A tryptophan flanked by glutamates marks this largely helical site on an ORF6C domain-containing protein from Flavobacteriales. The binder is a nanobody. A model predicts every structure and outcome here, and none has been tested experimentally.

Target: MSEINQNIIGDNNLQVGTNNGQIIQTKQIKQVTEVLHDPNQHITDAQALEIRNKITELVDMLASTGKNKGSLFKQEYNTFYKEFKISSYKLLPKDKYEEALIWLRKRNAYKGKKVLRQGNKEEWRKEQYTAIYFKAGNLGMSKEELYLFATEKLALKKPLTSLKELSDTRLEKLYKYIIVKE

Starting nanobody: QVQLQESGGGLVQAGGSLRLSCAASGNTFIIKRMGWYRQAPGKERELVASISLIGRTNYADSVKGRFTISRDNAKNTVYLQMNSLKPEDTAVYYCAAGSSPEGFLTPLPLEDVDYWGQGTQVTVSS

The predicted pose of the binder on its target:
Amino acid sequence: MSEINQNIIGDNNLQVGTNNGQIIQTKQIKQVTEVLHDPNQHITDAQALEIRNKITELVDMLASTGKNKGSLFKQEYNTFYKEFKISSYKLLPKDKYEEALIWLRKRNAYKGKKVLRQGNKEEWRKEQYTAIYFKAGNLGMSKEELYLFATEKLALKKPLTSLKELSDTRLEKLYKYIIVKE
Amino acid sequence: QVQLQESGGGLVQAGGSLRLSCAASGNTFIIKRMGWYRQAPGKERELVASISLIGRTNYADSVKGRFTISRDNAKNTVYLQMNSLKPEDTAVYYCAAGSSPEGFLTPLPLEDVDYWGQGTQVTVSS
């Protein structure tokens, strides 16, 4: 009764339907049951707090770029819910807890590198120029040969006259092309 | 494929100095950041120092002011000058390298290390 609760009508319940939170088809009446927290199936309050703290850390880091925190919370919670197929972080299955921590750690690392690039754009570009010129010099390429290579590989409409003319995306692509050149 | 070879380890008295070298060979142009890890017996491997292709450095708090990392890109070699050595610096020192595109932006965390050296023992006697 307490675990499956609903108000029920014709087919129900007790609040929350008897079925594991999935929409259950019957021949006559469909009943949609809200999933109740069950300490035998779902994470503990302490574990839920840790997940919330990890998402908050991620949102705080993303918000350092000036983005709206409210929108970021919606985005990151929705992404987490879609990944783990849940409607609330407190309803994470207990056997998924370690997987969720690993997933959040990886997402934080990935997003953190993007934020670092955005906050250090000129230094990031300097690193790319340095790597490109270093490889080109080892290949015996002149600047003119490098710019011709870049113009052709990036399909530029005008001949390149400086790496500074390239967008971040094109600069990154040029690095990927030159680093494998023989 | 990148190979890393350390040298310069040994026994030294407290207060002394050592200079470690790590030469990279193979496809070294993919390396964005190099550095040194160390591991004392019974302890986890920890980052000591790292340096990016453009010379941006990072140091563990325990070695700041005493250790200096430097890099010679033409020789594909990184150096760790260790001054004012303490018994607590006793460990196996591992050269480490990463090829992540954002390599200079991070201090070379363990998950970004793609290549390891074999390690060189540094022992500091009291």

Numbering is sequential along each chain, not an antibody scheme. Mutated residues belong to the binder, and the residues they contact to the target. Each mutant is built on and compared with the template, the best design so far.

## Position 98

Q: G98 in CDR3 makes no lasting target contact. What does G98->A do?

A: It ranks worse, with no reliable pose. Contacts offer no explanation; perhaps the loop needs glycine's flexibility.

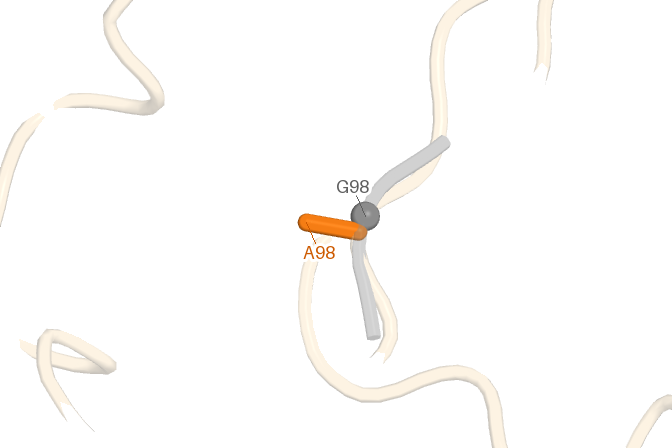
G98->A, with no target residue near enough to draw; close-ups show old side chains gray, new ones orange and target residues blue. Only one of the repeated predictions is pictured each time, with dashes for its possible hydrogen bonds; the text follows the consensus of the predictions, so the two can differ.

## Position 105

Q: L105 in CDR3 rests on L116 and N120. How does L105->Y fare?

A: Binding is predicted to weaken, and the pose becomes uncertain. A rigid ring may fit poorly here.

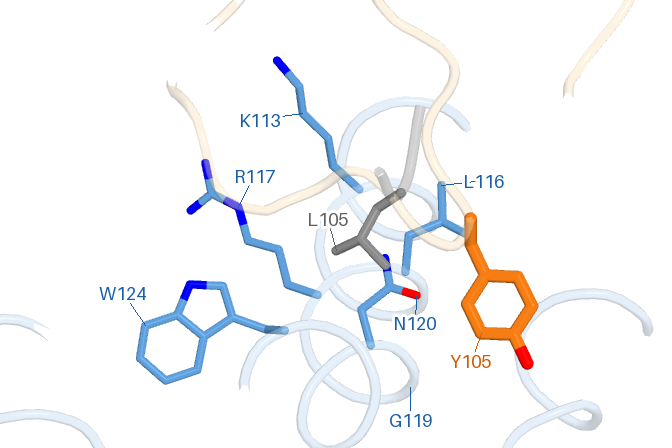
L105->Y near L116, N120 and W124.

## Positions 29, 32, 109

Q: In CDR1, F29 lies against F134, K135 and N138, while K32 hydrogen-bonds to Q128 and touches Y175. CDR3's P109 has no steady partner. What about F29->S/K32->L/P109->R?

A: The mutant is inferior by the score. No dependable pose emerges, and no single mutation can be blamed.

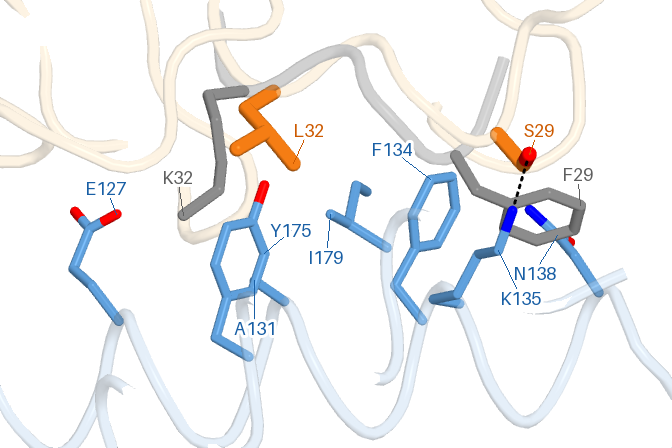
F29->S/K32->L near F134, K135 and Y175.

## Positions 30, 32, 100

Q: CDR1's I30 touches I179, K32 meets Q128 and Y175, and CDR3's S100 grazes K113. What follows I30->W/K32->W/S100->D?

A: It is predicted to impair binding. The model cannot place it reliably, possibly because two tryptophans crowd CDR1.

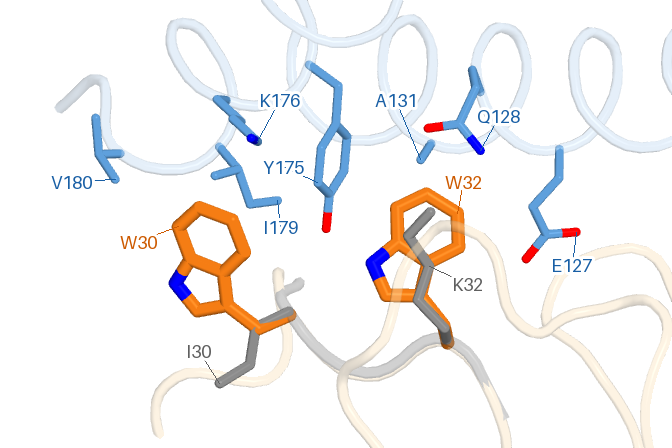
I30->W/K32->W on the template's pose, near Q128, Y175 and I179.

## Positions 54, 100, 101

Q: I54 in CDR2 contacts K126, E127 and T130. S100 brushes K113, and P101 brushes W124 and Q128. How does I54->F/S100->Y/P101->Y compare?

A: It ranks worse, without a settled pose. The rings may be too bulky, or the loop may miss proline's rigidity.

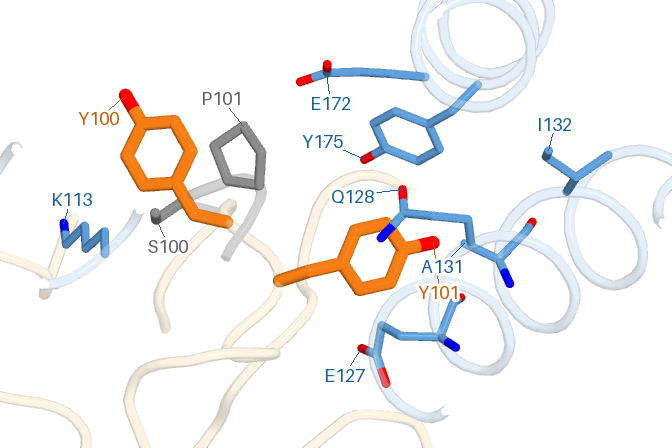
S100->Y/P101->Y on the template's pose, near K113, Q128 and Y175.

## Positions 30, 100, 106

Q: I30 sits on I179, S100 skims K113, and CDR3's T106 skims K113 and L116. What comes of I30->T/S100->E/T106->Y?

A: The ranking is essentially unchanged, and the template stays. E100 and Y106 lean on K113, and Y106 on L116 too, but T30 only grazes Y175 and I179. Gains and losses may cancel.

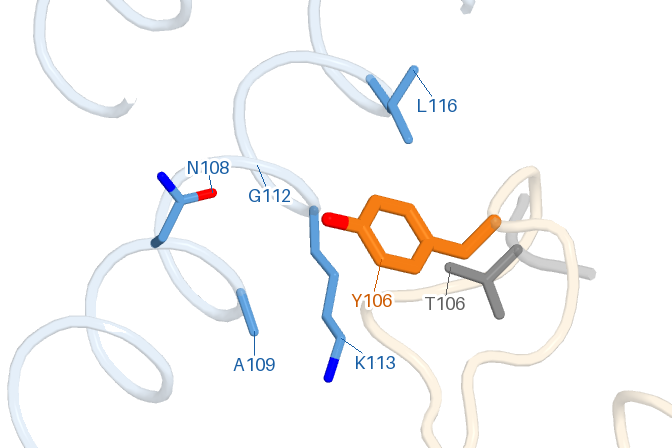
T106->Y near K113 and L116.

## Positions 104, 105, 112

Q: In CDR3, F104 covers E123, W124 and E127, L105 meets L116 and N120, and D112 forms a salt bridge with K113. What does F104->Q/L105->I/D112->S do?

A: Predicted binding weakens, and no trustworthy pose remains. Losing the ring or the charge pair could contribute.

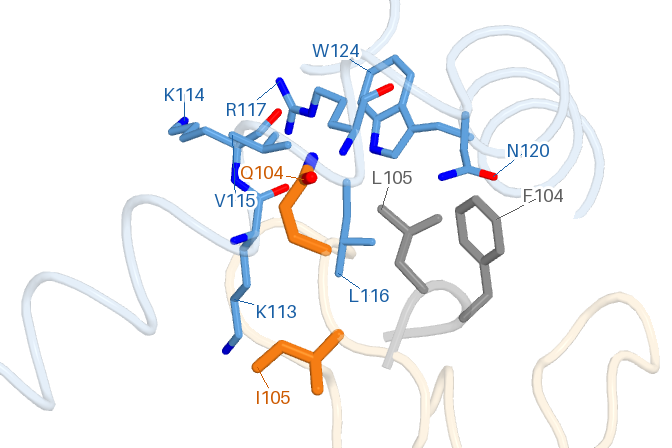
F104->Q/L105->I on the template's pose, near L116, N120 and W124.

## Positions 29, 32, 53

Q: F29 rests on F134, K135 and N138, K32 on Q128 and Y175, and CDR2's L53 on T130 and A131. How does F29->G/K32->W/L53->I fare?

A: By the score it is inferior. Its placement is uncertain, leaving the cause unresolved.

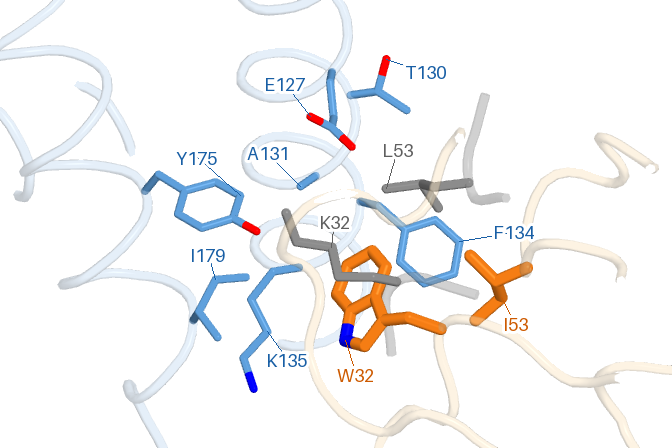
K32->W/L53->I near T130, A131 and Y175.

## Position 32

Q: K32 hydrogen-bonds to Q128 and lies against Y175. What happens with K32->P alone?

A: It is predicted to strengthen binding and becomes the template. P32 keeps Y175 but loses Q128. Elsewhere in the binder, I30 reaches F134, S52 hydrogen-bonds to E127 and S99 forms a backbone hydrogen bond with Y175, while E102 leaves K113. Proline may reshape CDR1, seating the loops better.

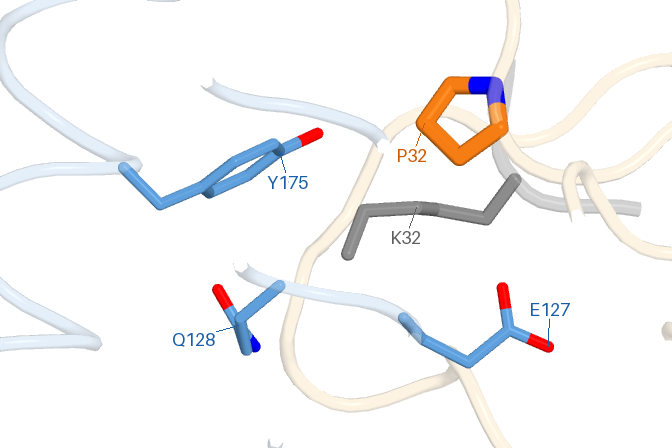
K32->P near E127, Q128 and Y175.

## Positions 29, 32, 109

Q: F29 now only brushes K135 and N138, P32 touches Y175, and P109 remains free. What about F29->S/P32->R/P109->R?

A: This mutant ranks better and is carried forward. The pose shifts: S29 meets K135 and hydrogen-bonds to N138, and R109 has no steady partner. R32 forms a salt bridge with E127, hydrogen-bonds to Q128 and lies along A131 and Y175.

The earlier F29->S/K32->L/P109->R mutant differs only at position 32, so arginine clearly outperforms leucine here, probably by combining packing with polar bonds.

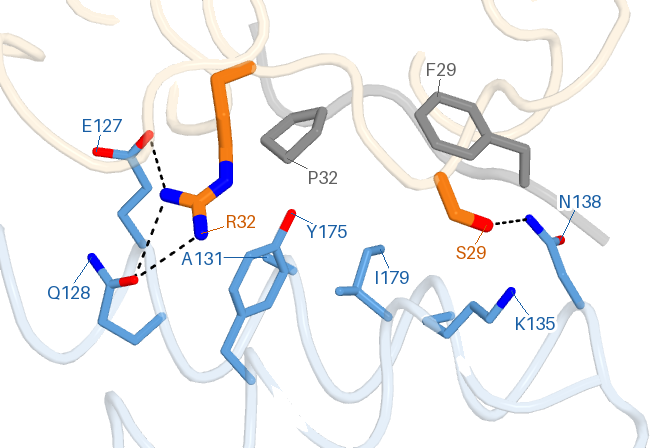
F29->S/P32->R near E127, Q128, N138 and Y175.

## Positions 29, 32, 56

Q: S29 bonds to N138, R32 to E127 and Q128, and CDR2's R56 pairs with E123. How does S29->F/R32->P/R56->N compare?

A: It ranks far worse, with no reliable pose. Removing both arginines from this acidic helix may be too costly.

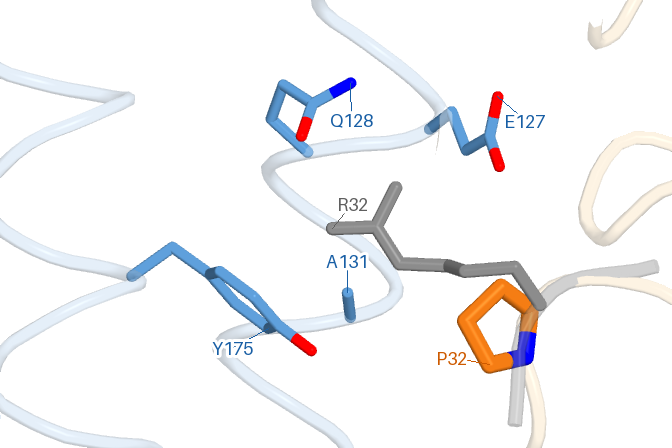
R32->P on the template's pose, near E127, Q128 and Y175.

## Positions 28, 30, 32

Q: CDR1's T28 grazes F134 and N138, I30 touches I179, and R32 pairs with E127. What follows T28->S/I30->K/R32->M?

A: Binding is predicted to weaken sharply, and the pose is unresolved. Methionine cannot form arginine's salt bridge, though K30 may also suit hydrophobic I179 poorly.

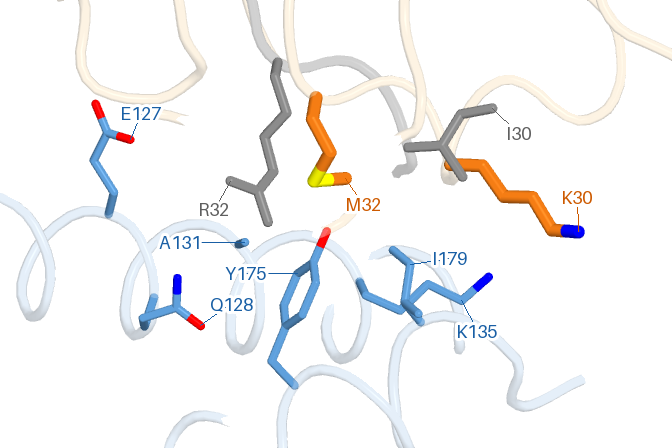
I30->K/R32->M near E127, Y175 and I179.

## Positions 32, 54, 105

Q: R32 engages E127 and Q128, I54 lies along E123, K126 and E127, and L105 touches N120. What does R32->Y/I54->Y/L105->Y do?

A: The mutant is far inferior by the score and has no dependable pose. It loses R32's charge and repeats the unfavorable Y105, either of which could matter.

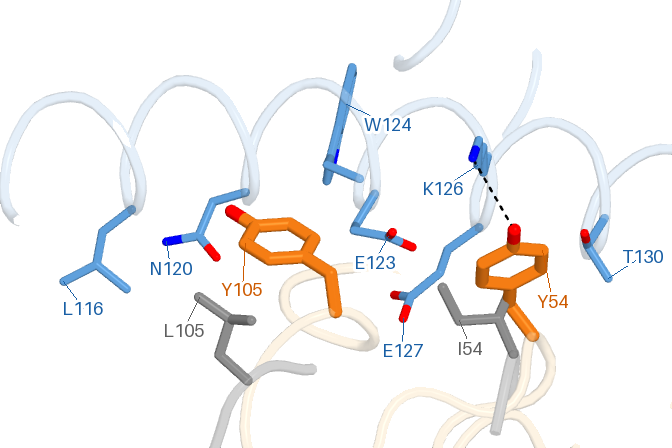
I54->Y/L105->Y near N120, E123 and E127.

## Positions 32, 54, 104

Q: R32 and I54 both meet E127, as does F104, which also spans N120, E123 and W124. What about R32->L/I54->T/F104->S?

A: It is predicted to impair binding greatly. L32 keeps A131 and Y175 but loses the polar bonds. T54 hydrogen-bonds to E127, and S104 to Q128. These bonds apparently cannot replace the salt bridge and the ring's packing on W124.

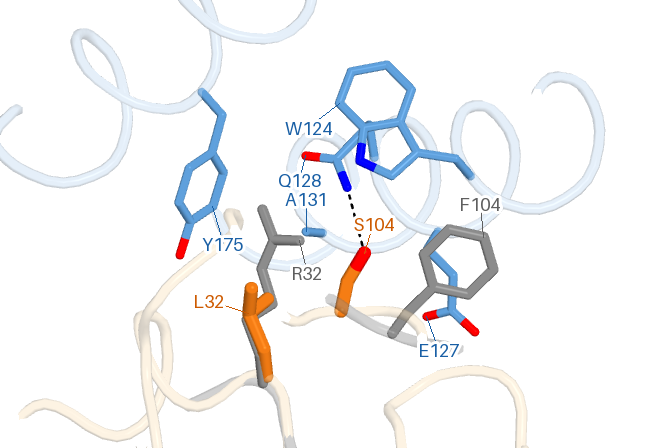
R32->L/F104->S near W124, E127 and Q128, with the old binder laid onto the new pose.

## Positions 28, 53, 54

Q: T28 skims F134 and N138, L53 covers E127, T130 and A131, and I54 covers E123, K126 and E127. How does T28->D/L53->A/I54->R fare?

A: It ranks much worse and cannot be placed reliably. CDR2 may need its hydrophobic packing even beside glutamates.

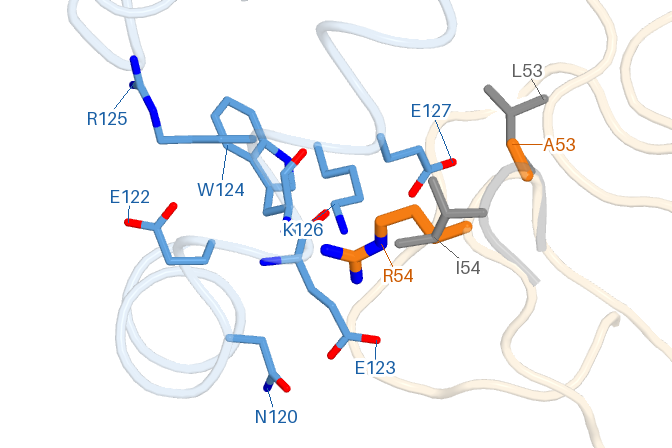
L53->A/I54->R on the template's pose, near E123, K126 and E127.

## Positions 56, 105, 111

Q: R56 forms a salt bridge with E123, L105 touches N120, and CDR3's E111 has no steady partner. What comes of R56->H/L105->M/E111->P?

A: It is predicted to improve binding and becomes the template. H56 has no lasting contact, but M105 reaches N120 and E123, and P111 settles on N53 and E57. The binder's F104 gains L116, and its T106 gains D60 and M61. Broader CDR3 contact may outweigh the lost salt bridge, though no mutation is tested alone.

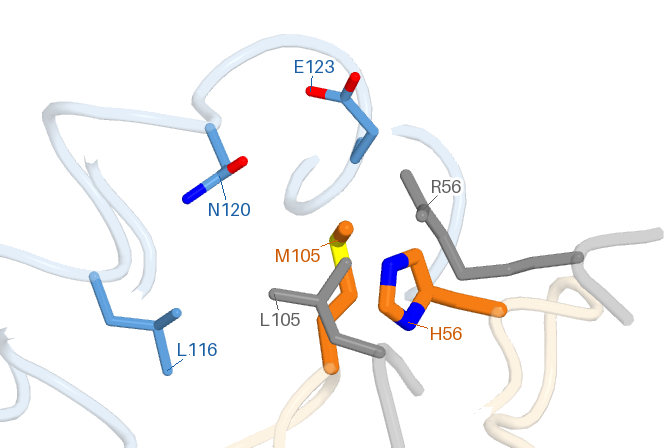
R56->H/L105->M near L116, N120 and E123.

## Position 104

Q: F104 spans L116, N120, E123, W124 and E127. What does F104->H do?

A: Predicted binding weakens greatly. H104 keeps E123 and W124 and hydrogen-bonds to W124's backbone, but loses the rest. The binder's T106 and P107 also leave D60. The larger, nonpolar ring probably anchors the whole loop.

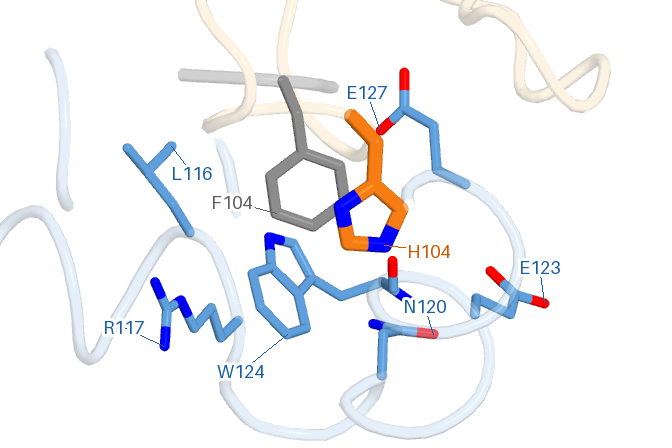
F104->H near L116, E123 and W124.

## Positions 98, 105, 109

Q: G98 has no steady contact, and M105 touches N120 and E123. R109 now lies on T56 and E57 and pairs with D60, despite nearby K69. How does G98->V/M105->L/R109->T compare?

A: It is inferior by the score. L105 meets L116 and N120, while V98 and T109 have no steady partners. The binder's H56 hydrogen-bonds to E123, but its T106 and P107 leave D60. Losing R109's salt bridge may release the loop, and replacing glycine may contribute.

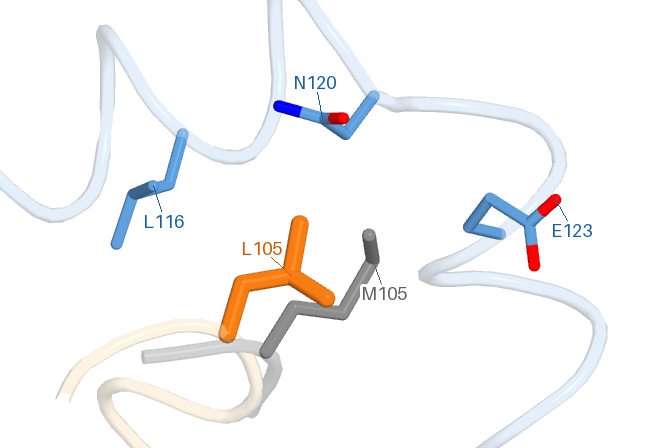
M105->L near L116, N120 and E123.

## What the target wants

The best design carries F29->S/K32->R/R56->H/L105->M/P109->R/E111->P. It ranks far better than the start, with moderate confidence in its predicted interface.

Final nanobody: QVQLQESGGGLVQAGGSLRLSCAASGNTSIIRRMGWYRQAPGKERELVASISLIGHTNYADSVKGRFTISRDNAKNTVYLQMNSLKPEDTAVYYCAAGSSPEGFMTPLRLPDVDYWGQGTQVTVSS

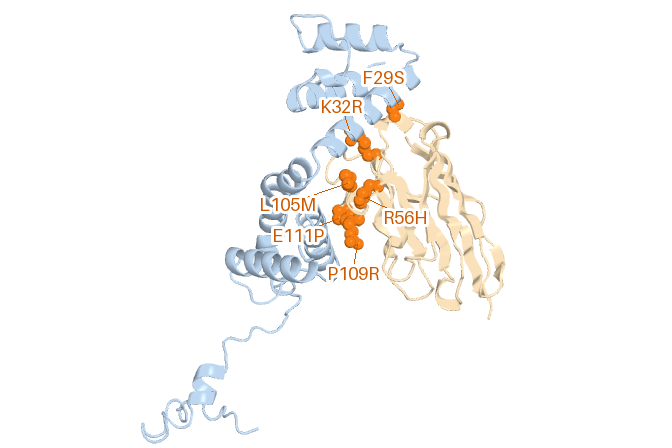
The final complex, target pale blue and binder pale orange, with side chains changed from the start as orange spheres.

The predictions most clearly favor two binder residues: arginine at 32, reaching the target's E127, Q128 and Y175, and phenylalanine at 104, against W124 and its neighbors.

With less certainty, they favor aliphatic side chains at binder positions 30, 53 and 54, a small polar one at 29 for N138, and flexible methionine at 105. Arginine at 109 and proline at 111 suit the target's helix bearing E57 and D60.

They disfavor polar replacements for F104, tyrosine at 105, larger residues at 98, and, in the combinations tried, aromatic or aliphatic replacements at 32.